Student: The target is a mannose-6-phosphate isomerase-like protein of the cupin superfamily, from Bacillota: MNYYRGISSTDYGPLSFATNVEHETKRNQNFRTALWTGSNLQMTVMCIPVYGEIGIEVHHNTDHILSVKEGQGLVKIGNYVDRLDFQQHLSAGDTIFIPAGVWHNIINSGKSPLRLSSVYAPPAHPRGTVHRTKEEEREGY

The starting binder is a nanobody, numbered sequentially: QLQLVESGGGLVQAGGSMRLSCAASRNVDINSAGWHRQAPGKQRELVAKIVDEYTSYADSVKGRFTISRDNTKNTVYLQMNSLKVEDTAVYYCAAKEHGELGPYWGQGTQVTVSS

Predicted starting complex, target first:
């Protein structure tokens, strides 16, 4: 008897796939769920809890697009890990484009979960990634 | 472990004012902080949250309550004005240290508003 355990089948790449991203993002309860992973692009959907954040990060070889579907966020961006000089509040409908090599963080600044969709070019996370919480982002393979 | 200690609660007449304080046990880089309250028989609710200079309030307290912080004292405040009997609750401080997993919670302070 074969059991499929702890691995989500919610990554529909690299097959052709059509969906409503707003619906997928709003129903997602995980910190991160890979929705579609191909050779050149990856889309994830994210839920950042009220006291949560993505965390300061950089993708040296990957451009990154984040779109707010629900909630309020504070984005911080800069060229150095300790100098995130650009700051902006985000709400539903706002999109942030972050080039490779640029440091950033997004902090939930609202009173409800912050729900985002993200595109990475090229992919930044393993195919089929599911992180229930931010701390699972650091756990092994 | 970060410890949060609330103070300033007590008994107050309706229409009055009160300021709650939440002191952190060590010097920390607080990402975000908030005040929650729980009235008898109700679920705990977020009433105010602060991230840097940006604030957010529950509709029921907007315009009456002000959250603020003093980073030199590692302290978060809740100024409560025009208090109503329905503001009676145990008030809890929560704070999230930058880079840490979840918020830390205080033990709570009782606020009782009498008519």
């Amino acid at each position: 008897m074969n059991y499929y355990r702890g691995i989500s089948s919610t990554d529909y790449g690299p097959l052709s796939f059509a969906t409503n991203v707003e619906h997928e993002t709003k129903r997602n309860q995980n910190f991160r769920t890979a929705l579609w992973t191909g050779s050149n692009l990856q889309m994830t959907v994210m839920c950042i809890p009220v006291y949560g954040e993505i965390g300061i990060e950089v993708h040296h070889n990957t451009d990154h697009i984040l779109s707010v579907k629900e909630g309020q966020g504070l984005v911080k961006i800069g060229n150095y890990v300790d100098r995130l000089d650009f700051q902006q509040h985000l709400s539903a409908g706002d999109t942030i484009f972050i080039p490779a090599g640029v440091w950033h963080n997004i902090i939930n600044s609202g009173k409800s979960p912050l729900r985002l969709s993200s595109v990475y070019a090229p992919p930044a996370h393993p195919r089929g990634t599911v992180h229930r919480t931010k701390e699972e982002e650091r756990e092994g393979y | 472990q970060l410890q949060l200690v609330e103070s300033g609660g007590g008994l107050v007449q309706a229409g009055g004012s009160m300021r709650l304080s939440c002191a952190a046990s060590r010097n920390v880089d607080i990402n975000s902080a908030g005040w929650h309250r729980q009235a008898p028989g109700k679920q705990r609710e977020l009433v105010a949250k602060i991230v840097d200079e940006y604030t957010s309030y529950a509709d029921s307290v907007k315009g009456r309550f002000t959250i603020s912080r003093d980073n030199t004292k590692n302290t978060v405040y809740l100024q409560m004005n025009s208090l109503k009997v329905e503001d009676t609750a145990v008030y809890y401080c929560a704070a999230k240290e930058h880079g840490e997993l979840g918020p830390y919670w205080g033990q709570g302070t009782q606020v009782t508003v009498s008519s």

Where do they meet?

Tutor: The site spans target loop residues V50 to E53, I56 and S109 to K111, strand residues including L74, K76, H89 and I107, and a helix bearing E135. All structures and binding effects here are computed predictions, not measurements.

Student: Each step is compared with the incumbent, the best design so far. What does V51->M in CDR2 do?

Tutor: Predicted affinity decreases sharply. Valine rests against target I107 and S109, whereas the methionine variant cannot be placed reliably. The longer side chain may not fit.

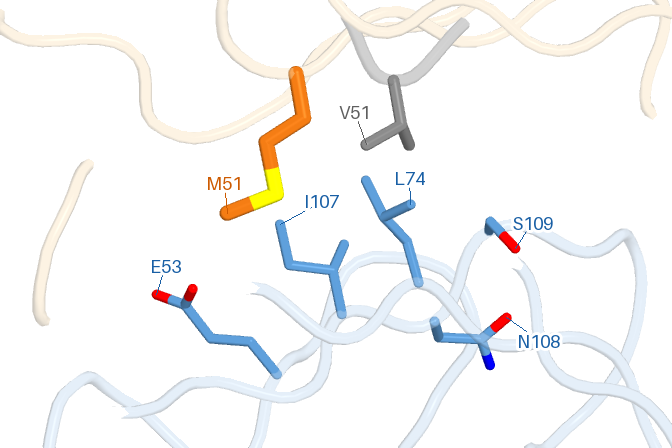
V51->M, with the old side chain gray, the new one orange and target residues, including I107 and S109, blue. Each close-up shows one of several predicted models, with close polar atoms joined by dashes; the text counts only contacts that most of the models share.

Student: And Y57->K, also in CDR2?

Tutor: Predicted binding is essentially unchanged, so the incumbent stays. Both residues hydrogen-bond to target K111 through their own backbone, which probably makes the side chain unimportant.

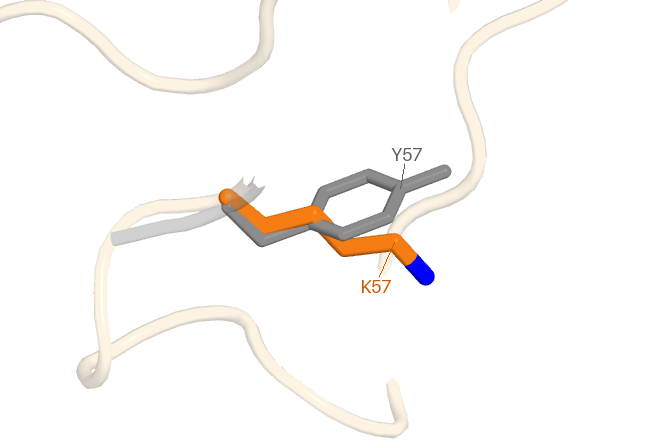
Y57->K, with no target residue near enough to draw.

Student: What about reversing a CDR2 charge with K49->E?

Tutor: That is expected to hurt badly. Lysine hydrogen-bonds to the backbone of target V50, N108 and G110. Glutamate cannot donate those bonds, which may explain why no dependable complex emerges.

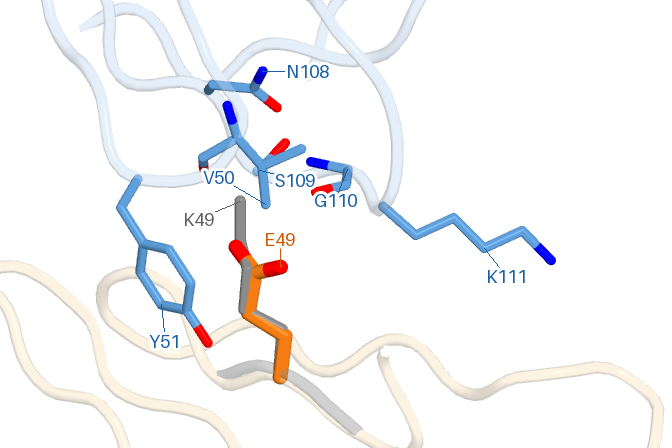
K49->E laid onto the incumbent's pose, beside target V50, N108 and G110.

Student: How does S56->D in CDR2 fare?

Tutor: Predicted affinity increases, and this becomes the incumbent. Serine only grazes the target loop. Aspartate lies against target G110 and K111, hydrogen-bonding to the K111 backbone and forming a salt bridge with its side chain. These gains apparently outweigh the loss of binder Y57's backbone bond.

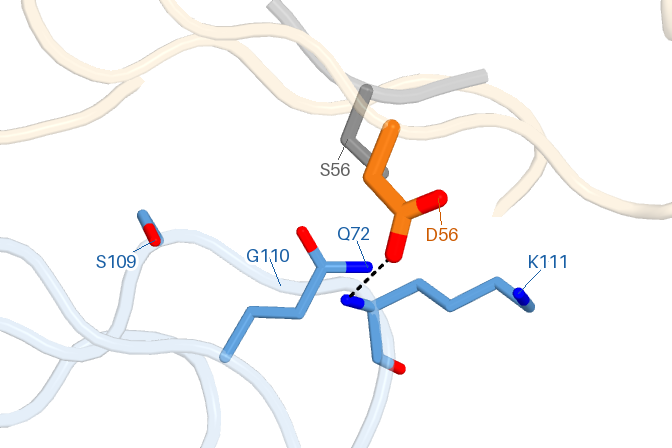
S56->D beside target S109, G110 and K111.

Student: With D56 in place, what about Y57->R next door?

Tutor: Predicted affinity holds level, and Y57 stays. Arginine restores the backbone bond to target K111, whose salt bridge shifts from binder D56 to D59, seemingly an even trade.

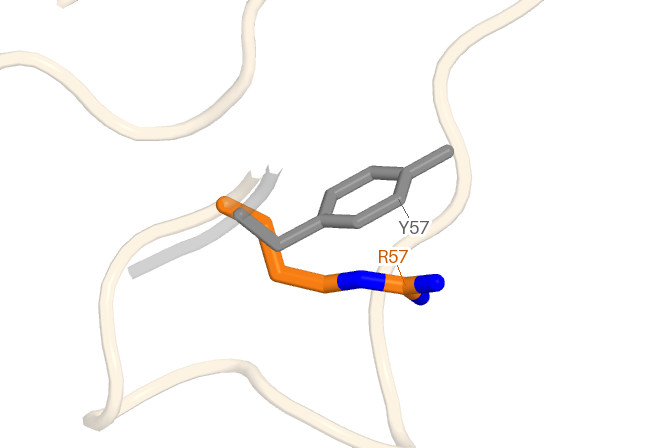
Y57->R, with no target residue within drawing range.

Student: Back at binder position 51, what does V51->H give?

Tutor: It is predicted to impair binding severely. Histidine keeps the contact with target I107 but loses S109. Its larger, polar ring probably suits this spot less than compact, nonpolar valine.

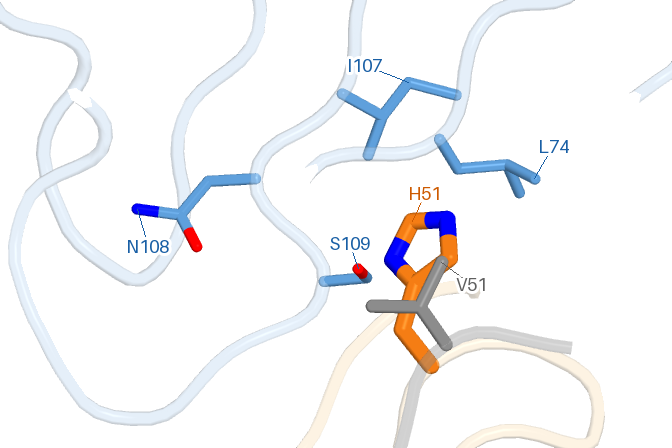
V51->H near target I107 and S109.

Student: Suppose the CDR2 acid is lengthened, D56->E?

Tutor: Predicted affinity decreases. Glutamate touches target G110 but gives up aspartate's bonds to K111, although binder Y57 and D59 now engage that lysine. The charge is the same, so reach and geometry seem to matter.

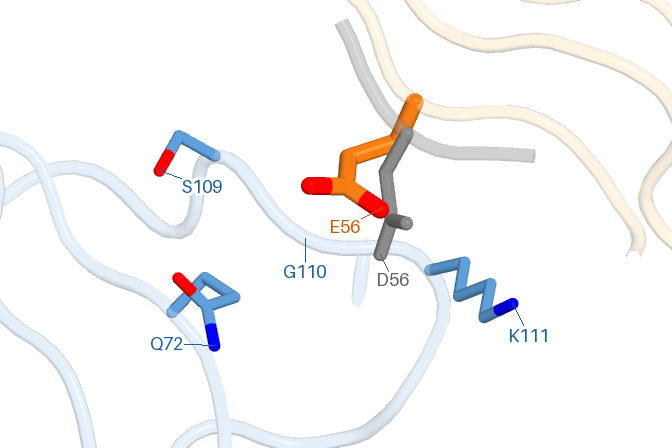
D56->E alongside target G110 and K111.

Student: And a smaller residue in CDR2, V51->A?

Tutor: This swap is expected to hurt, though less than methionine or histidine. Alanine still meets target S109 but no longer reaches I107, and binder K49 loses a hydrogen bond to target N108. Valine appears to fit best of the four.

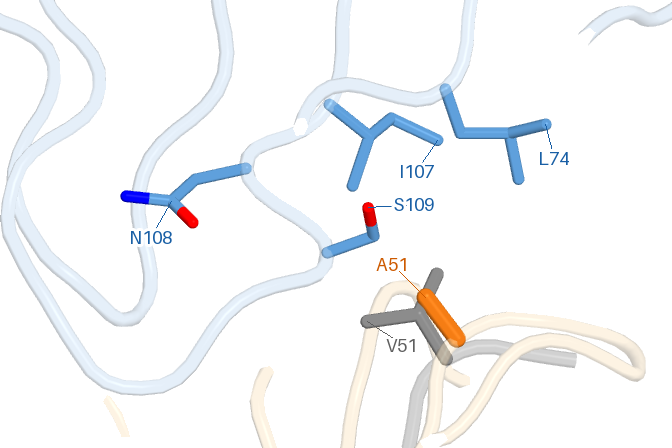
V51->A with target I107, N108 and S109.

Student: Moving to CDR3, what happens with A94->M?

Tutor: Predicted affinity decreases steeply. Either residue touches target Y51, but with methionine, binder N31, K49 and D56 lose bonds to target E53, V50 and K111, respectively. The extra bulk may push the interface out of register.

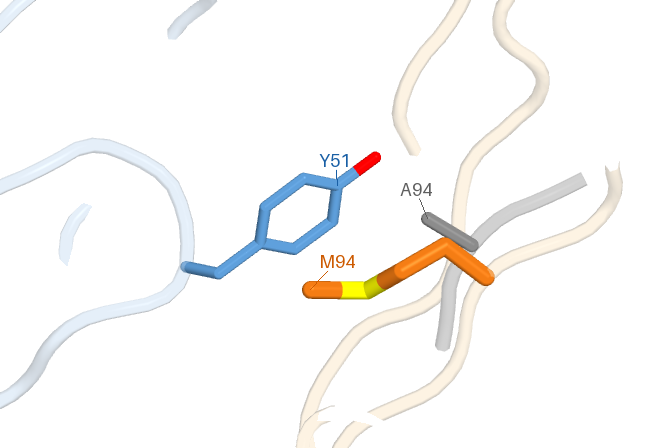
A94->M next to target Y51.

Student: What does G34->A in CDR1 do?

Tutor: It is predicted to impair binding greatly. Glycine just brushes target Y51, and with alanine no trustworthy binding arrangement appears. Perhaps there is no room for a methyl group, or the backbone needs glycine's flexibility.

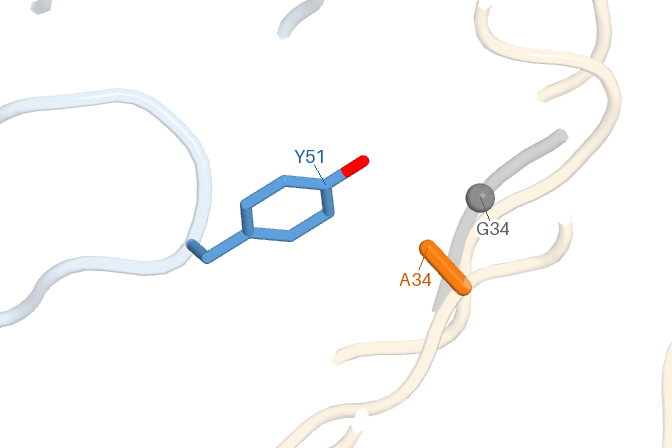
G34->A beside target Y51.

Student: How about an aromatic ring in CDR2, D56->Y?

Tutor: That is expected to hurt, so D56 stays. Tyrosine leans on target K111 but loses the hydrogen bond, the salt bridge and the contact with target G110. Packing alone seems a poor substitute.

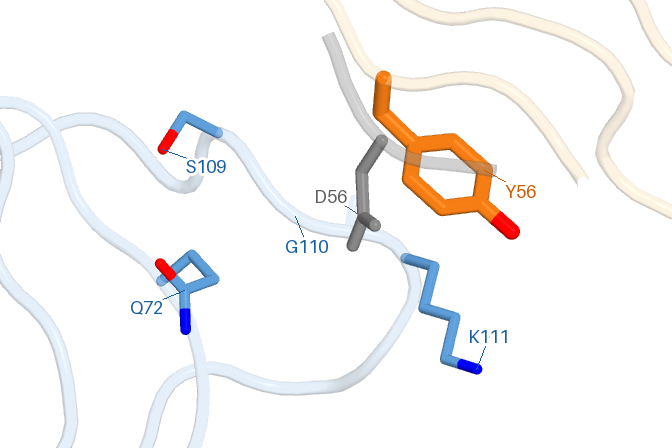
D56->Y near target G110 and K111.

Student: And D52->G, in the same loop?

Tutor: A large decrease in predicted affinity follows. Aspartate touches target L74 and forms a salt bridge with K76. Glycine has no side chain for either role and may loosen the loop; the variant's placement is uncertain.

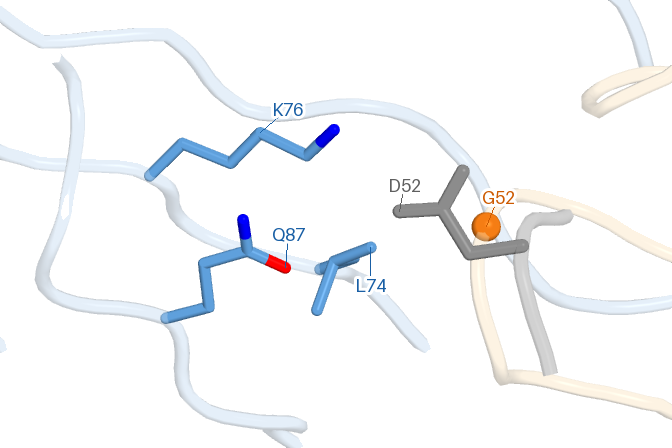
D52->G overlaid on the incumbent's pose, with target L74, K76 and Q87.

Student: What comes of N31->L in CDR1?

Tutor: It is predicted to improve binding, and joins D56 in the incumbent. Asparagine hydrogen-bonds to target E53 and touches I107; leucine drops the bond and nestles against both. Covering nonpolar I107 may be worth more than a hydrogen bond that competes with water.

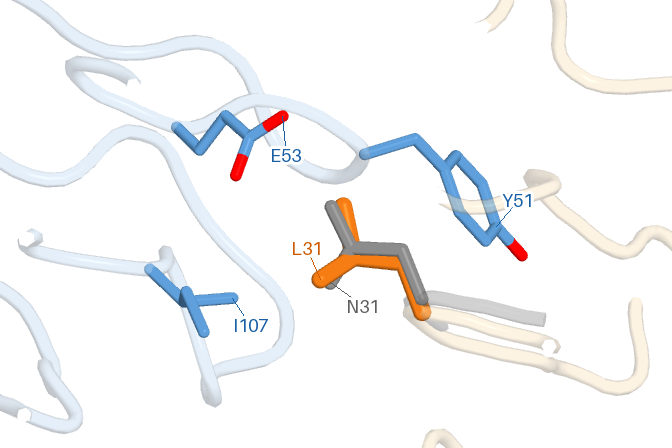
N31->L with target Y51, E53 and I107.

Student: And its neighbour, S32->I?

Tutor: This is expected to help, and it is carried forward. Serine hardly reaches target Y51, while isoleucine contacts Y51, G52 and I107, plausibly extending the hydrophobic patch beside binder L31. The gain comes despite binder D56 losing its salt bridge to target K111.

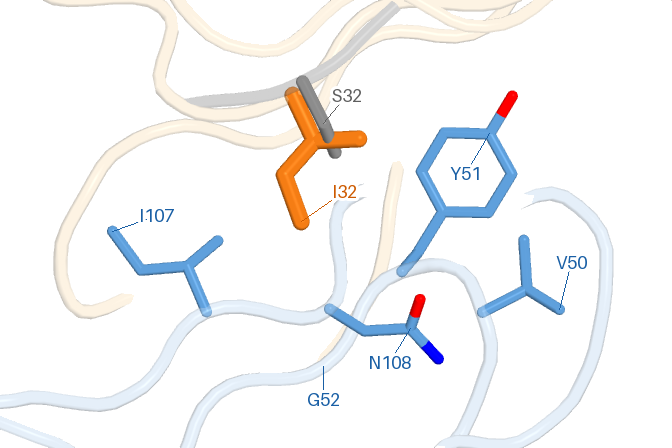
S32->I among target Y51, G52 and I107.

Student: On that incumbent, what does A94->W in CDR3 do?

Tutor: It is expected to hurt greatly. Tryptophan still touches target Y51, but that tyrosine loses its hydrogen bond to binder G34's backbone and its packing with binder K96. New contacts with target E53 and K134 do not compensate. As with methionine, crowding is a likely cause.

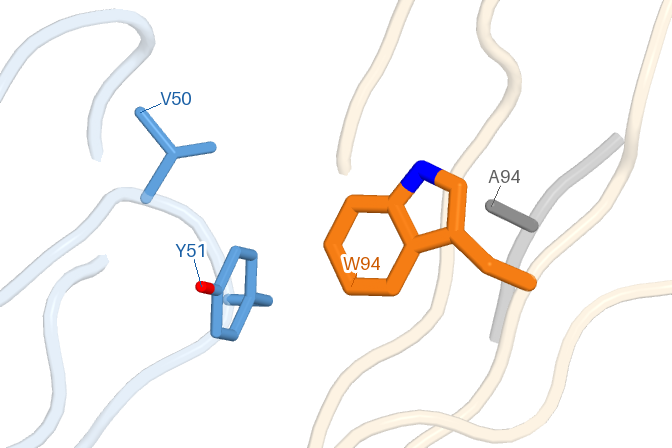
A94->W beside target V50 and Y51.

Student: What about L101->E, further along CDR3?

Tutor: Predicted affinity is about the same, and L101 stays. Both residues touch target E135. Glutamate brings like charges together, while binder K96 gains packing against target E53; the contacts do not settle why so little changes.

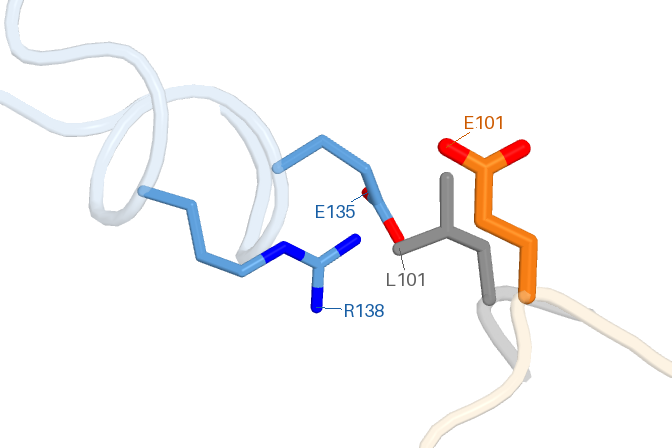
L101->E near target E135 and R138.

Student: Which design ranks highest overall?

Tutor: The one carrying N31->L/S32->I/S56->D, with a confidently modelled interface and predicted binding far better than the start: QLQLVESGGGLVQAGGSMRLSCAASRNVDILIAGWHRQAPGKQRELVAKIVDEYTDYADSVKGRFTISRDNTKNTVYLQMNSLKVEDTAVYYCAAKEHGELGPYWGQGTQVTVSS

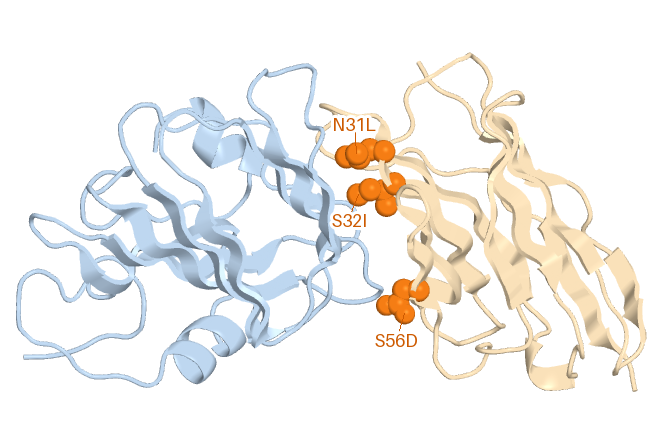
The final complex, with the target pale blue, the binder pale orange and the side chains from N31->L/S32->I/S56->D as orange spheres.

Student: So what does this target want from a binder?

Tutor: The predictions favor hydrophobic cover over target Y51, G52 and I107, supplied by binder L31 and I32, with compact V51 against target I107 and S109. Around target Y51, which binder H36 also hydrogen-bonds, they favor keeping binder G34 and A94 small.

They also favor well-placed polar groups: binder K49 donating hydrogen bonds to the target backbone, D52 pairing with target K76, and short D56 reaching the backbone of target K111. That hydrogen bond persists in the best design, where binder D59 supplies the salt bridge. Binder positions 57 and 101 tolerate the swaps tried, without gain.

To preserve predicted affinity, avoid added bulk at binder positions 34 and 94, larger or smaller residues at 51, longer ones at 56, charge reversal at 49 and removal of the acid at 52.